Target, an RlpA-like double-psi beta-barrel domain-containing protein from Ceratobasidium: MFSKVFAVATALVGAGSMLTGAAALPANITESAIAARAIDPAGTHTGQLTYFEIGLGACGWWNRNDEWVAAISHELYDNYPGYAGGNPNNNPVCGRTASITYGGKTITVGIVDRCEGCALWDVDLSPSAFQQFAPLASGRLYGATWHFN

Starting design, a 75-residue minibinder: VSNFDFDKFVESMNIEFKGEAVDVDVILKKPLTDDQILDLIKSVKEWIAINYPQYEGKPAGVKEIKGNRMTFVLR

Backbone model:
């Protein structure tokens, strides 16, 4: 009778590792490796589109589901040229726009957030922006192209 | 708490807490409209926030909808 809906919650707690009094491995980090890993945002990209419930984003703004806004991948966000780390609100990508084309239709979205689960060139849209291309039941759209403006 | 009718629309649901993320896997009894999809996500997000306040405010994003299976993540 009552087996129609089950919610099984599994809590996973990450364990922190602390170096004790033992000597840390001698490691030197060169700054040139950081510069070589910056990602060039220029040109036309191909990726997948998903959607998410909008709220407080990595850029430090509150946005709503009826705004045409998006999150870019964590890899692109974190390695965006001119981003020094630290405060995520201070990324140069914040407030840029992107033109996204799918199925012959193009819309413009504002970049407001960081997507942890996205591949490099995937874009996670507000529901209203996603609905310009397909019903939400589509879930994931493949082969969209986009560029920063 | 949202008034989404889980008995009518949801066959089963698995919620897995993975540290900073929460994976939600839903098996649906019948297709949802766009508004029903958003209502389902909102209702599950509210339940998680009430019972696991450390996840309050995390955005919920749809990973995939394939057939009667819907997956989304709070992250």
């Amino acid at each position: 009778m009552f087996s129609k809906v089950f919610a099984v919650a599994t809590a996973l707690v990450g364990a922190g590792s602390m170096l004790t009094g033992a000597a840390a491995l001698p490691a030197n980090i060169t700054e040139s490796a950081i510069a070589a890993r910056a990602i060039d945002p220029a040109g036309t990209h191909t990726g997948q589109l998903t959607y998410f419930e909008i709220g407080l984003g990595a850029c430090g703004w509150w946005n709503r589901n009826d705004e045409w806004v998006a999150a870019i991948s964590h890899e692109l966000y974190d390695n965006y040229p001119g981003y020094a780390g630290g405060n995520p609100n201070n990324n140069p990508v914040c407030g840029r726009t992107a033109s996204i084309t799918y199925g012959g239709k193009t819309i413009t979205v504002g970049i407001v957030d960081r997507c942890e689960g996205c591949a490099l060139w995937d874009v996670d849209l507000s529901p209203s922006a996603f609905q310009q291309f397909a019903p939400l039941a589509s879930g994931r759209l493949y082969g969209a192209t986009w560029h920063f403006n | 708490v949202s008034n989404f009718d889980f008995d009518k629309f949801v066959e089963s649901m698995n919620i897995e807490f993975k540290g900073e993320a929460v994976d939600v896997d839903v098996i649906l009894k019948k297709p949802l409209t766009d508004d029903q999809i958003l209502d389902l996500i909102k209702s599950v997000k509210e339940w998680i926030a009430i019972n696991y306040p450390q996840y309050e405010g995390k955005p919920a994003g749809v990973k995939e909808i394939k057939g009667n299976r819907m997956t989304f993540v709070l992250r």

The site has two parts. The binder's third strand pairs with the target strand containing Y51 and E53, using backbone hydrogen bonds from V62 and A60. The binder's first helix rests D34, I37 and L38 on a patch formed by target P127, Q131 and P135 to A137, while its K45 makes a salt bridge to target E53. All structures and binding effects described here are predicted by computation, not measured in a laboratory.

Each variant is compared with the baseline, the best design up to that point. Changes always refer to binder residues.

The first variant is A21F, in the second strand, where alanine has no steady contact with the target. It is computed to be strongly favorable and becomes the baseline. F21 packs against target E116 and the binder repositions: K45 and G57 gain hydrogen bonds to the backbone of target I54 and L56, and P59 meets target G55. The benefit may owe as much to this new seating as to the ring's own contact.

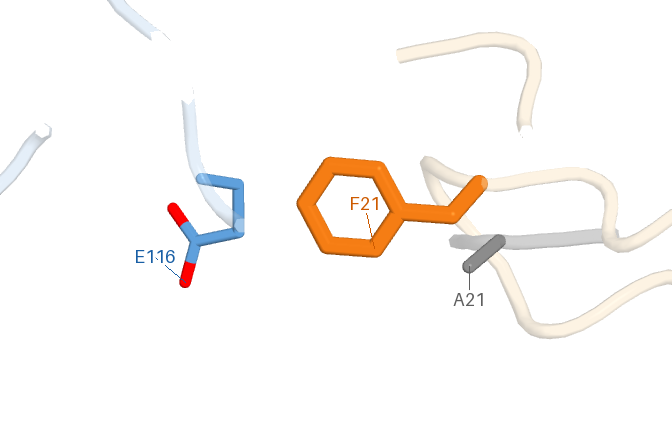
A21F beside target E116, with the old side chain in gray, the new one in orange and target residues in blue. Here and below, any dashes link polar atoms that lie close in one sampled model; a bond that most other predictions lack is treated as absent in the text.

F21Y+D34V+V62M alters three contacts. F21 lies on target E116, D34 hydrogen-bonds to target Q131 and the L136 backbone, and V62 pairs with and packs against target Y51. The combination is computed to be very unfavorable, with no reliable binding pose. Valine cannot make the side-chain hydrogen bonds of aspartate, although the other changes may also contribute.

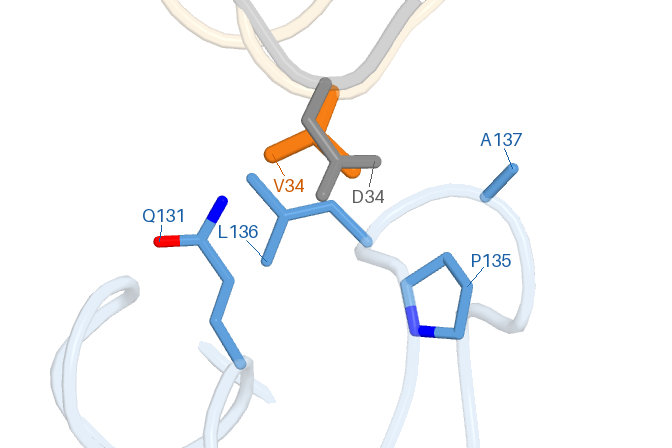
D34V overlaid on the earlier pose, with target Q131, P135, L136 and A137.

G57E replaces a loop glycine whose backbone hydrogen-bonds to that of target L56. This is computed to be unfavorable. E57 holds no steady contact, the binder shifts, and the K45 bond to target I54 and the P59 contact with target F52 disappear. Glycine probably permits a loop shape that glutamate adopts less easily.

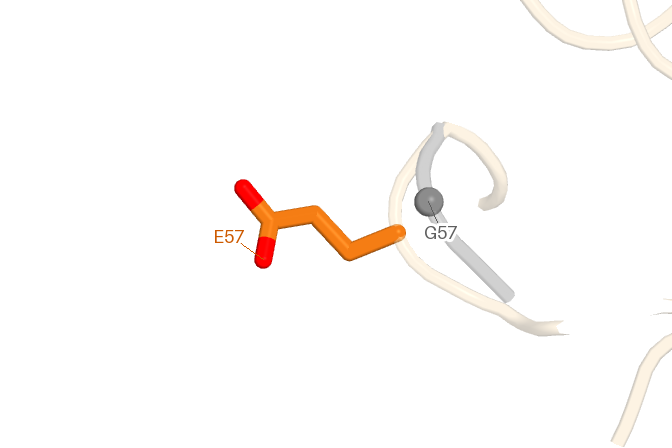
G57E, with the old binder overlaid on the new pose and no target residue close enough to draw.

L38F changes the helix leucine that packs against target P127 and L136. The computed effect is strongly unfavorable, and the model finds no convincing placement for the binder. Both residues are hydrophobic, so the problem is more likely the bulk and shape of the ring.

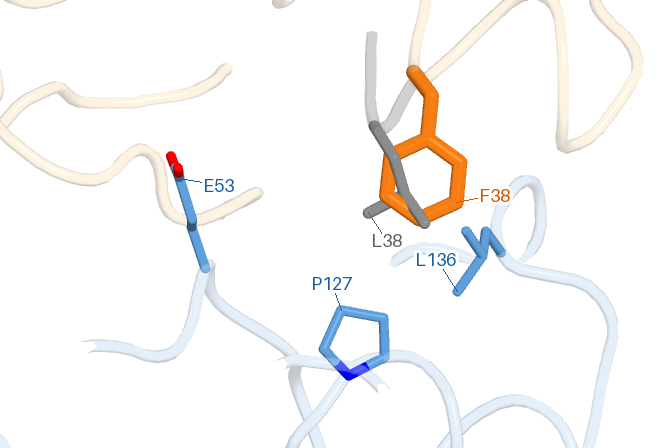
L38F with target E53, P127 and L136.

D34E+L38R+I65V combines changes at D34, the partner of target Q131, at L38, on target P127 and L136, and at I65, a strand residue on target A137 and G139. It is computed to be highly unfavorable, leaving the pose uncertain. Arginine brings charge to a nonpolar patch and glutamate may overreach the aspartate's partners, but their effects cannot be separated from that of I65V.

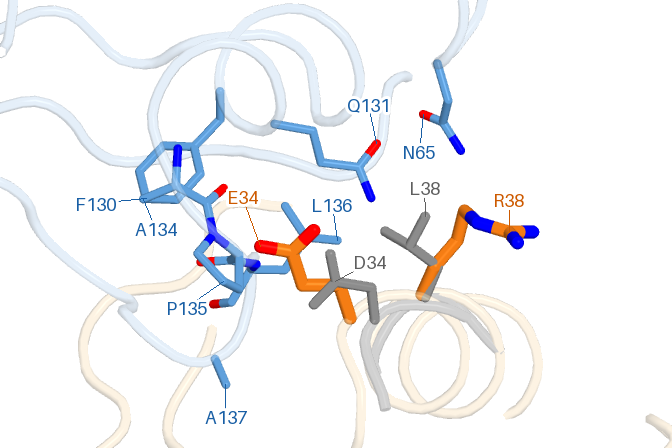
D34E and L38R overlaid on the earlier pose, with target residues including Q131, P135 and L136.

K42N shortens a helix lysine that lies against target E53. The change is computed to be unfavorable by a wide margin. N42 only grazes E53, the binder moves, and I41 loses E53 too. The hydrogen bonds from K45 and G57 to target I54 and L56 also go. Lysine's length, and perhaps its charge near the glutamate, seems to steady this region.

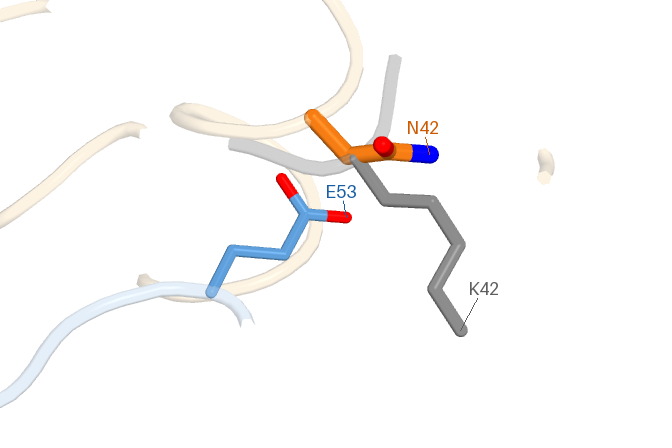
K42N beside target E53.

V62I adds one carbon to the valine that pairs with and packs on target Y51. It is computed to be strongly unfavorable. I62 keeps the backbone bond and additionally touches target T50 and G139, but the pose shifts. More contact need not mean a better fit: the extra bulk may push the binder out of position.

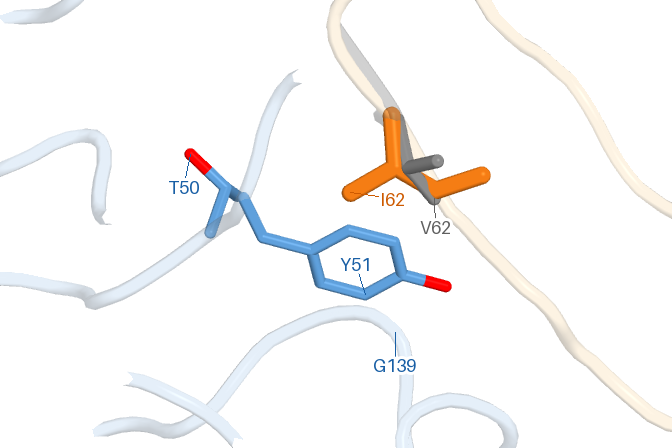
V62I with target T50, Y51 and G139, the old binder overlaid on the new pose.

L38I+P59G+V62L changes the residues resting on target P127 and L136, on F52 and G55, and on Y51, respectively. The result is computed to be very unfavorable, and no dependable pose emerges. Two hydrophobic contacts are reshaped while a rigid proline becomes a flexible glycine, and any of these could be responsible.

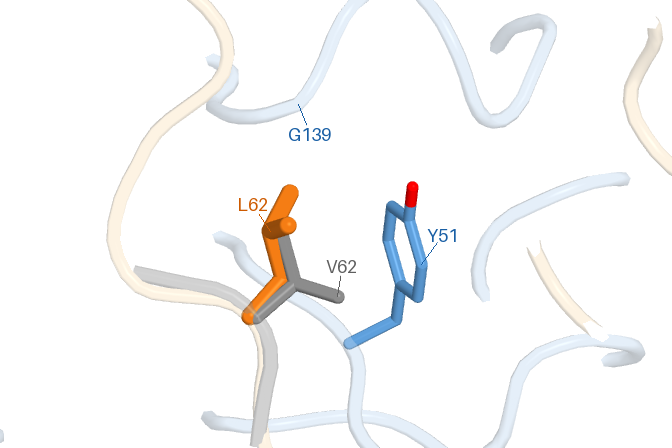
V62L with target Y51 and G139.

V62M tests methionine alone in place of the valine against target Y51. This variant is computed to be unfavorable. M62 retains both the backbone bond and the packing, and reaches target G139. Like isoleucine, it is probably too large here, though its flexibility may explain the smaller penalty.

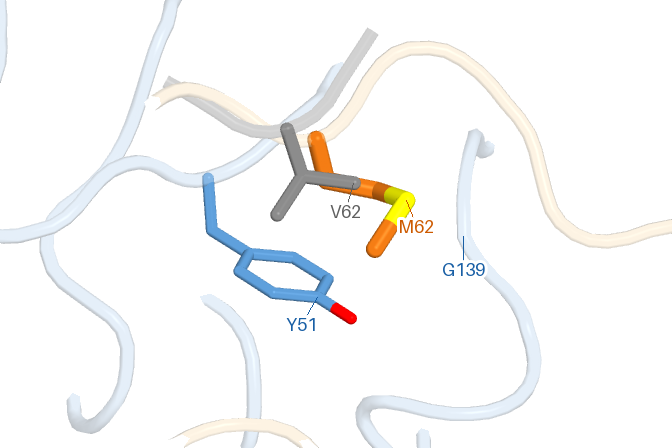
V62M with target Y51 and G139.

L38W+K58Y+V62T replaces the leucine on target P127 and L136, a loop lysine that only brushes target G55, and the valine on target Y51. Together they are computed to be strongly unfavorable, without a trustworthy pose. Given the phenylalanine result at position 38, the still larger tryptophan is a plausible cause, though it is not tested alone.

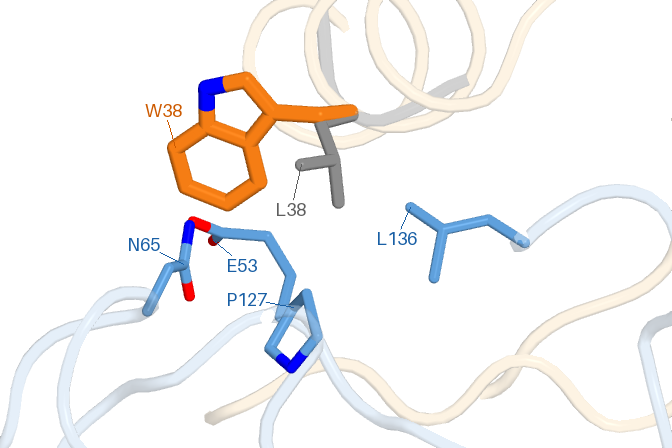
L38W overlaid on the earlier pose, with target E53, N65, P127 and L136.

G61S adds a side chain in the third strand, where glycine makes only faint contact with target Y51, F52 and D124. It is computed to be favorable and joins F21 in the baseline. S61 hydrogen-bonds to target D124, while the binder's R75 loses its packing on target F52. The hydroxyl likely helps by giving the carboxylate a partner while taking little room.

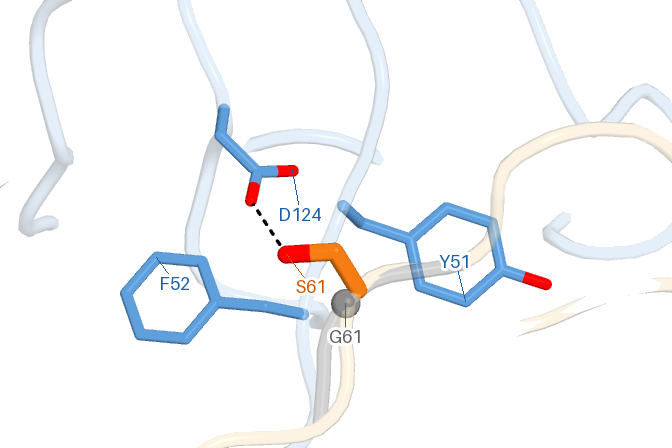
G61S with target Y51, F52 and D124.

F21W+I37W+S61F places large aromatics at three positions: F21 on target E116, I37 on target Y51, L136 and A137, and S61, bonded to target D124. The computed outcome is highly unfavorable. W21 has no steady contact, W37 loses Y51, and F61 packs on target F52, C115 and D124 without the hydrogen bond. R75 swings from target D113, R114 and C115 to E116. The ring at position 61 may displace it, but both tryptophans could share the blame.

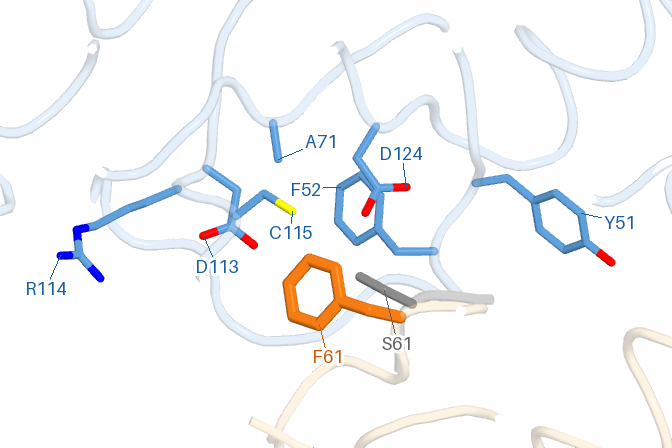
S61F with target residues including F52, D113, C115 and D124.

K45H+G57F+P59D changes the lysine that bonds to target E53 and I54, the glycine paired with target L56, and the proline on target F52 and G55. It is computed to be very unfavorable, and the binder's placement becomes unreliable. Plausibly the salt bridge, loop shape and nonpolar packing all suffer, in unknown proportions.

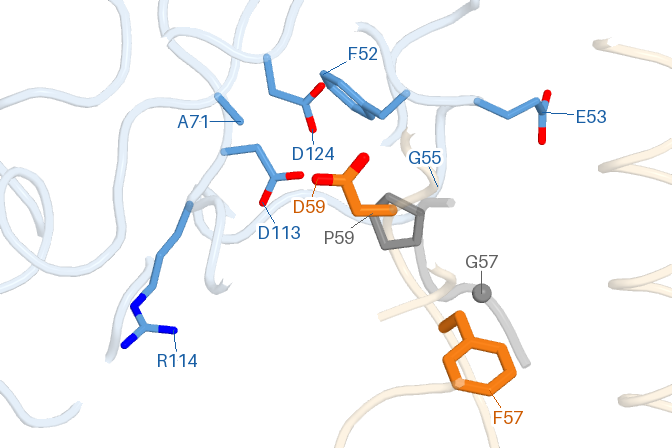
P59D and G57F overlaid on the earlier pose, with target residues including F52, E53 and G55.

K63L replaces a strand lysine that hydrogen-bonds to target R140 through its backbone. It is computed to be about neutral, so the baseline keeps lysine. L63 makes the same bond, which suggests that the side chain matters little.

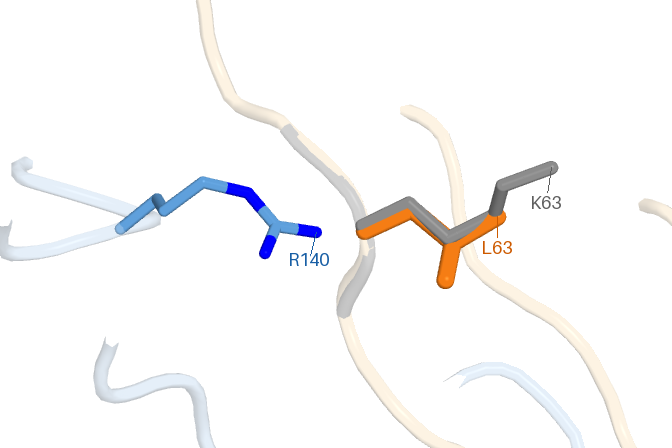
K63L beside target R140.

F21I+S61Q+I65F changes the ring on target E116, the serine bonded to target D124, and the isoleucine on target A137 and G139. The set is computed to be favorable, and all three changes enter the baseline. I21 has no steady contact, Q61 hydrogen-bonds to target T50 while packing on D124, and F65 rests on target A137. The binder's E64 gains a salt bridge to target R140, and I37 loses target Y51. The new polar contacts may outweigh the losses, but no single change can be credited. Contact between position 21 and E116 is apparently dispensable in this combination.

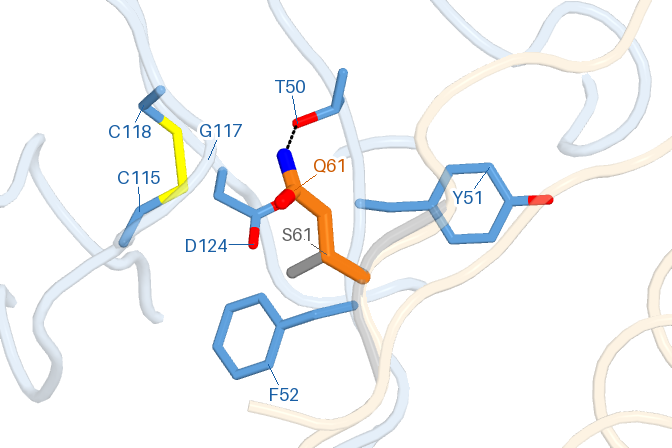
S61Q with target residues including T50, Y51, F52 and D124.

L38K puts lysine in place of the leucine on target P127 and L136. This is computed to be strongly unfavorable, with no well-defined pose. Burying a charge is probably costly on a patch that seems to need both leucine's shape and its nonpolar character.

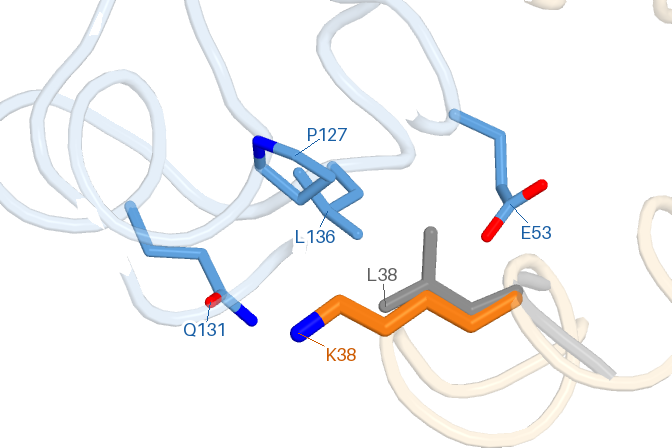
L38K overlaid on the earlier pose, with target E53, P127, Q131 and L136.

P59L replaces the loop proline against target F52 and G55. It is computed to be unfavorable to a large degree. L59 touches the same two residues, but I41 and K42 lose target E53, and K45 loses its bond to target I54. K63 gains a bond to the target G117 backbone yet comes close to the like charge of target R140. Proline's rigidity may be what keeps the neighboring contacts aligned.

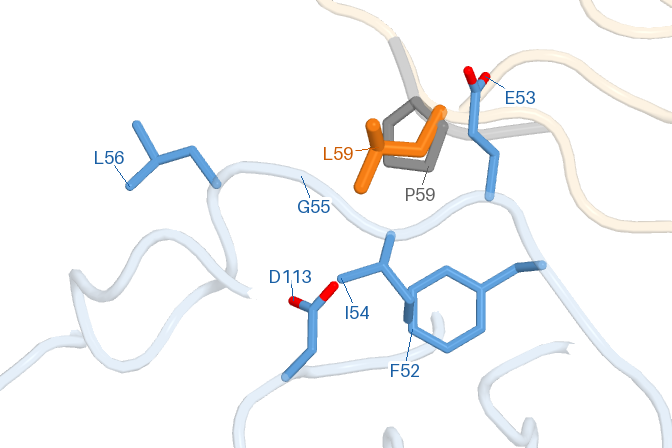
P59L with target residues including F52, E53, I54 and G55, the old binder overlaid on the new pose.

The best design overall is A21I+G61Q+I65F relative to the start. It is computed to be much more favorable than the starting design, with a confidently modelled interface.

Final design: VSNFDFDKFVESMNIEFKGEIVDVDVILKKPLTDDQILDLIKSVKEWIAINYPQYEGKPAQVKEFKGNRMTFVLR

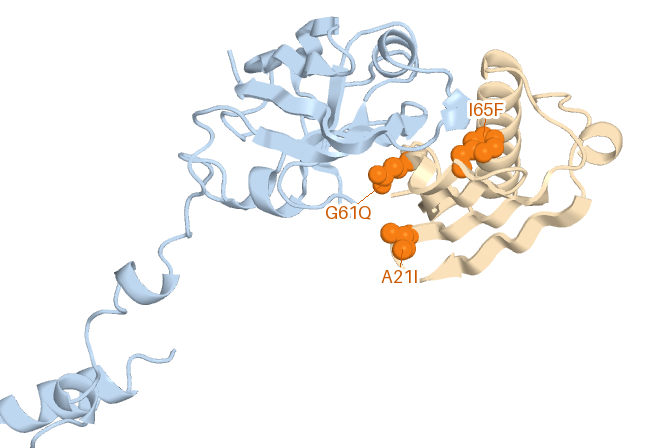
The final complex, with the target in pale blue, the binder in pale orange and side chains that differ from the start as orange spheres.

For this target, the predictions favor a binder strand paired with target Y51 and E53, carrying a compact valine at position 62 and a hydrogen-bonding side chain at 61, either serine toward target D124 or, in the final combination, glutamine toward T50. The loop before it does best with G57 and P59. In the helix, the predictions favor leucine at 38 on target P127 and L136, and a long lysine at 42 beside target E53. D34, I37 and K45 also carry the interface, though they are changed only in combinations, and E64 and R75 add salt bridges to target R140, D113 and D124.

Positions 21 and 65 accept more than one hydrophobic residue, and 63 tolerates leucine. The changes to avoid are a ring or a charge at 38, a shorter side chain at 42, extra bulk at 62, and replacement of the loop's glycine or proline.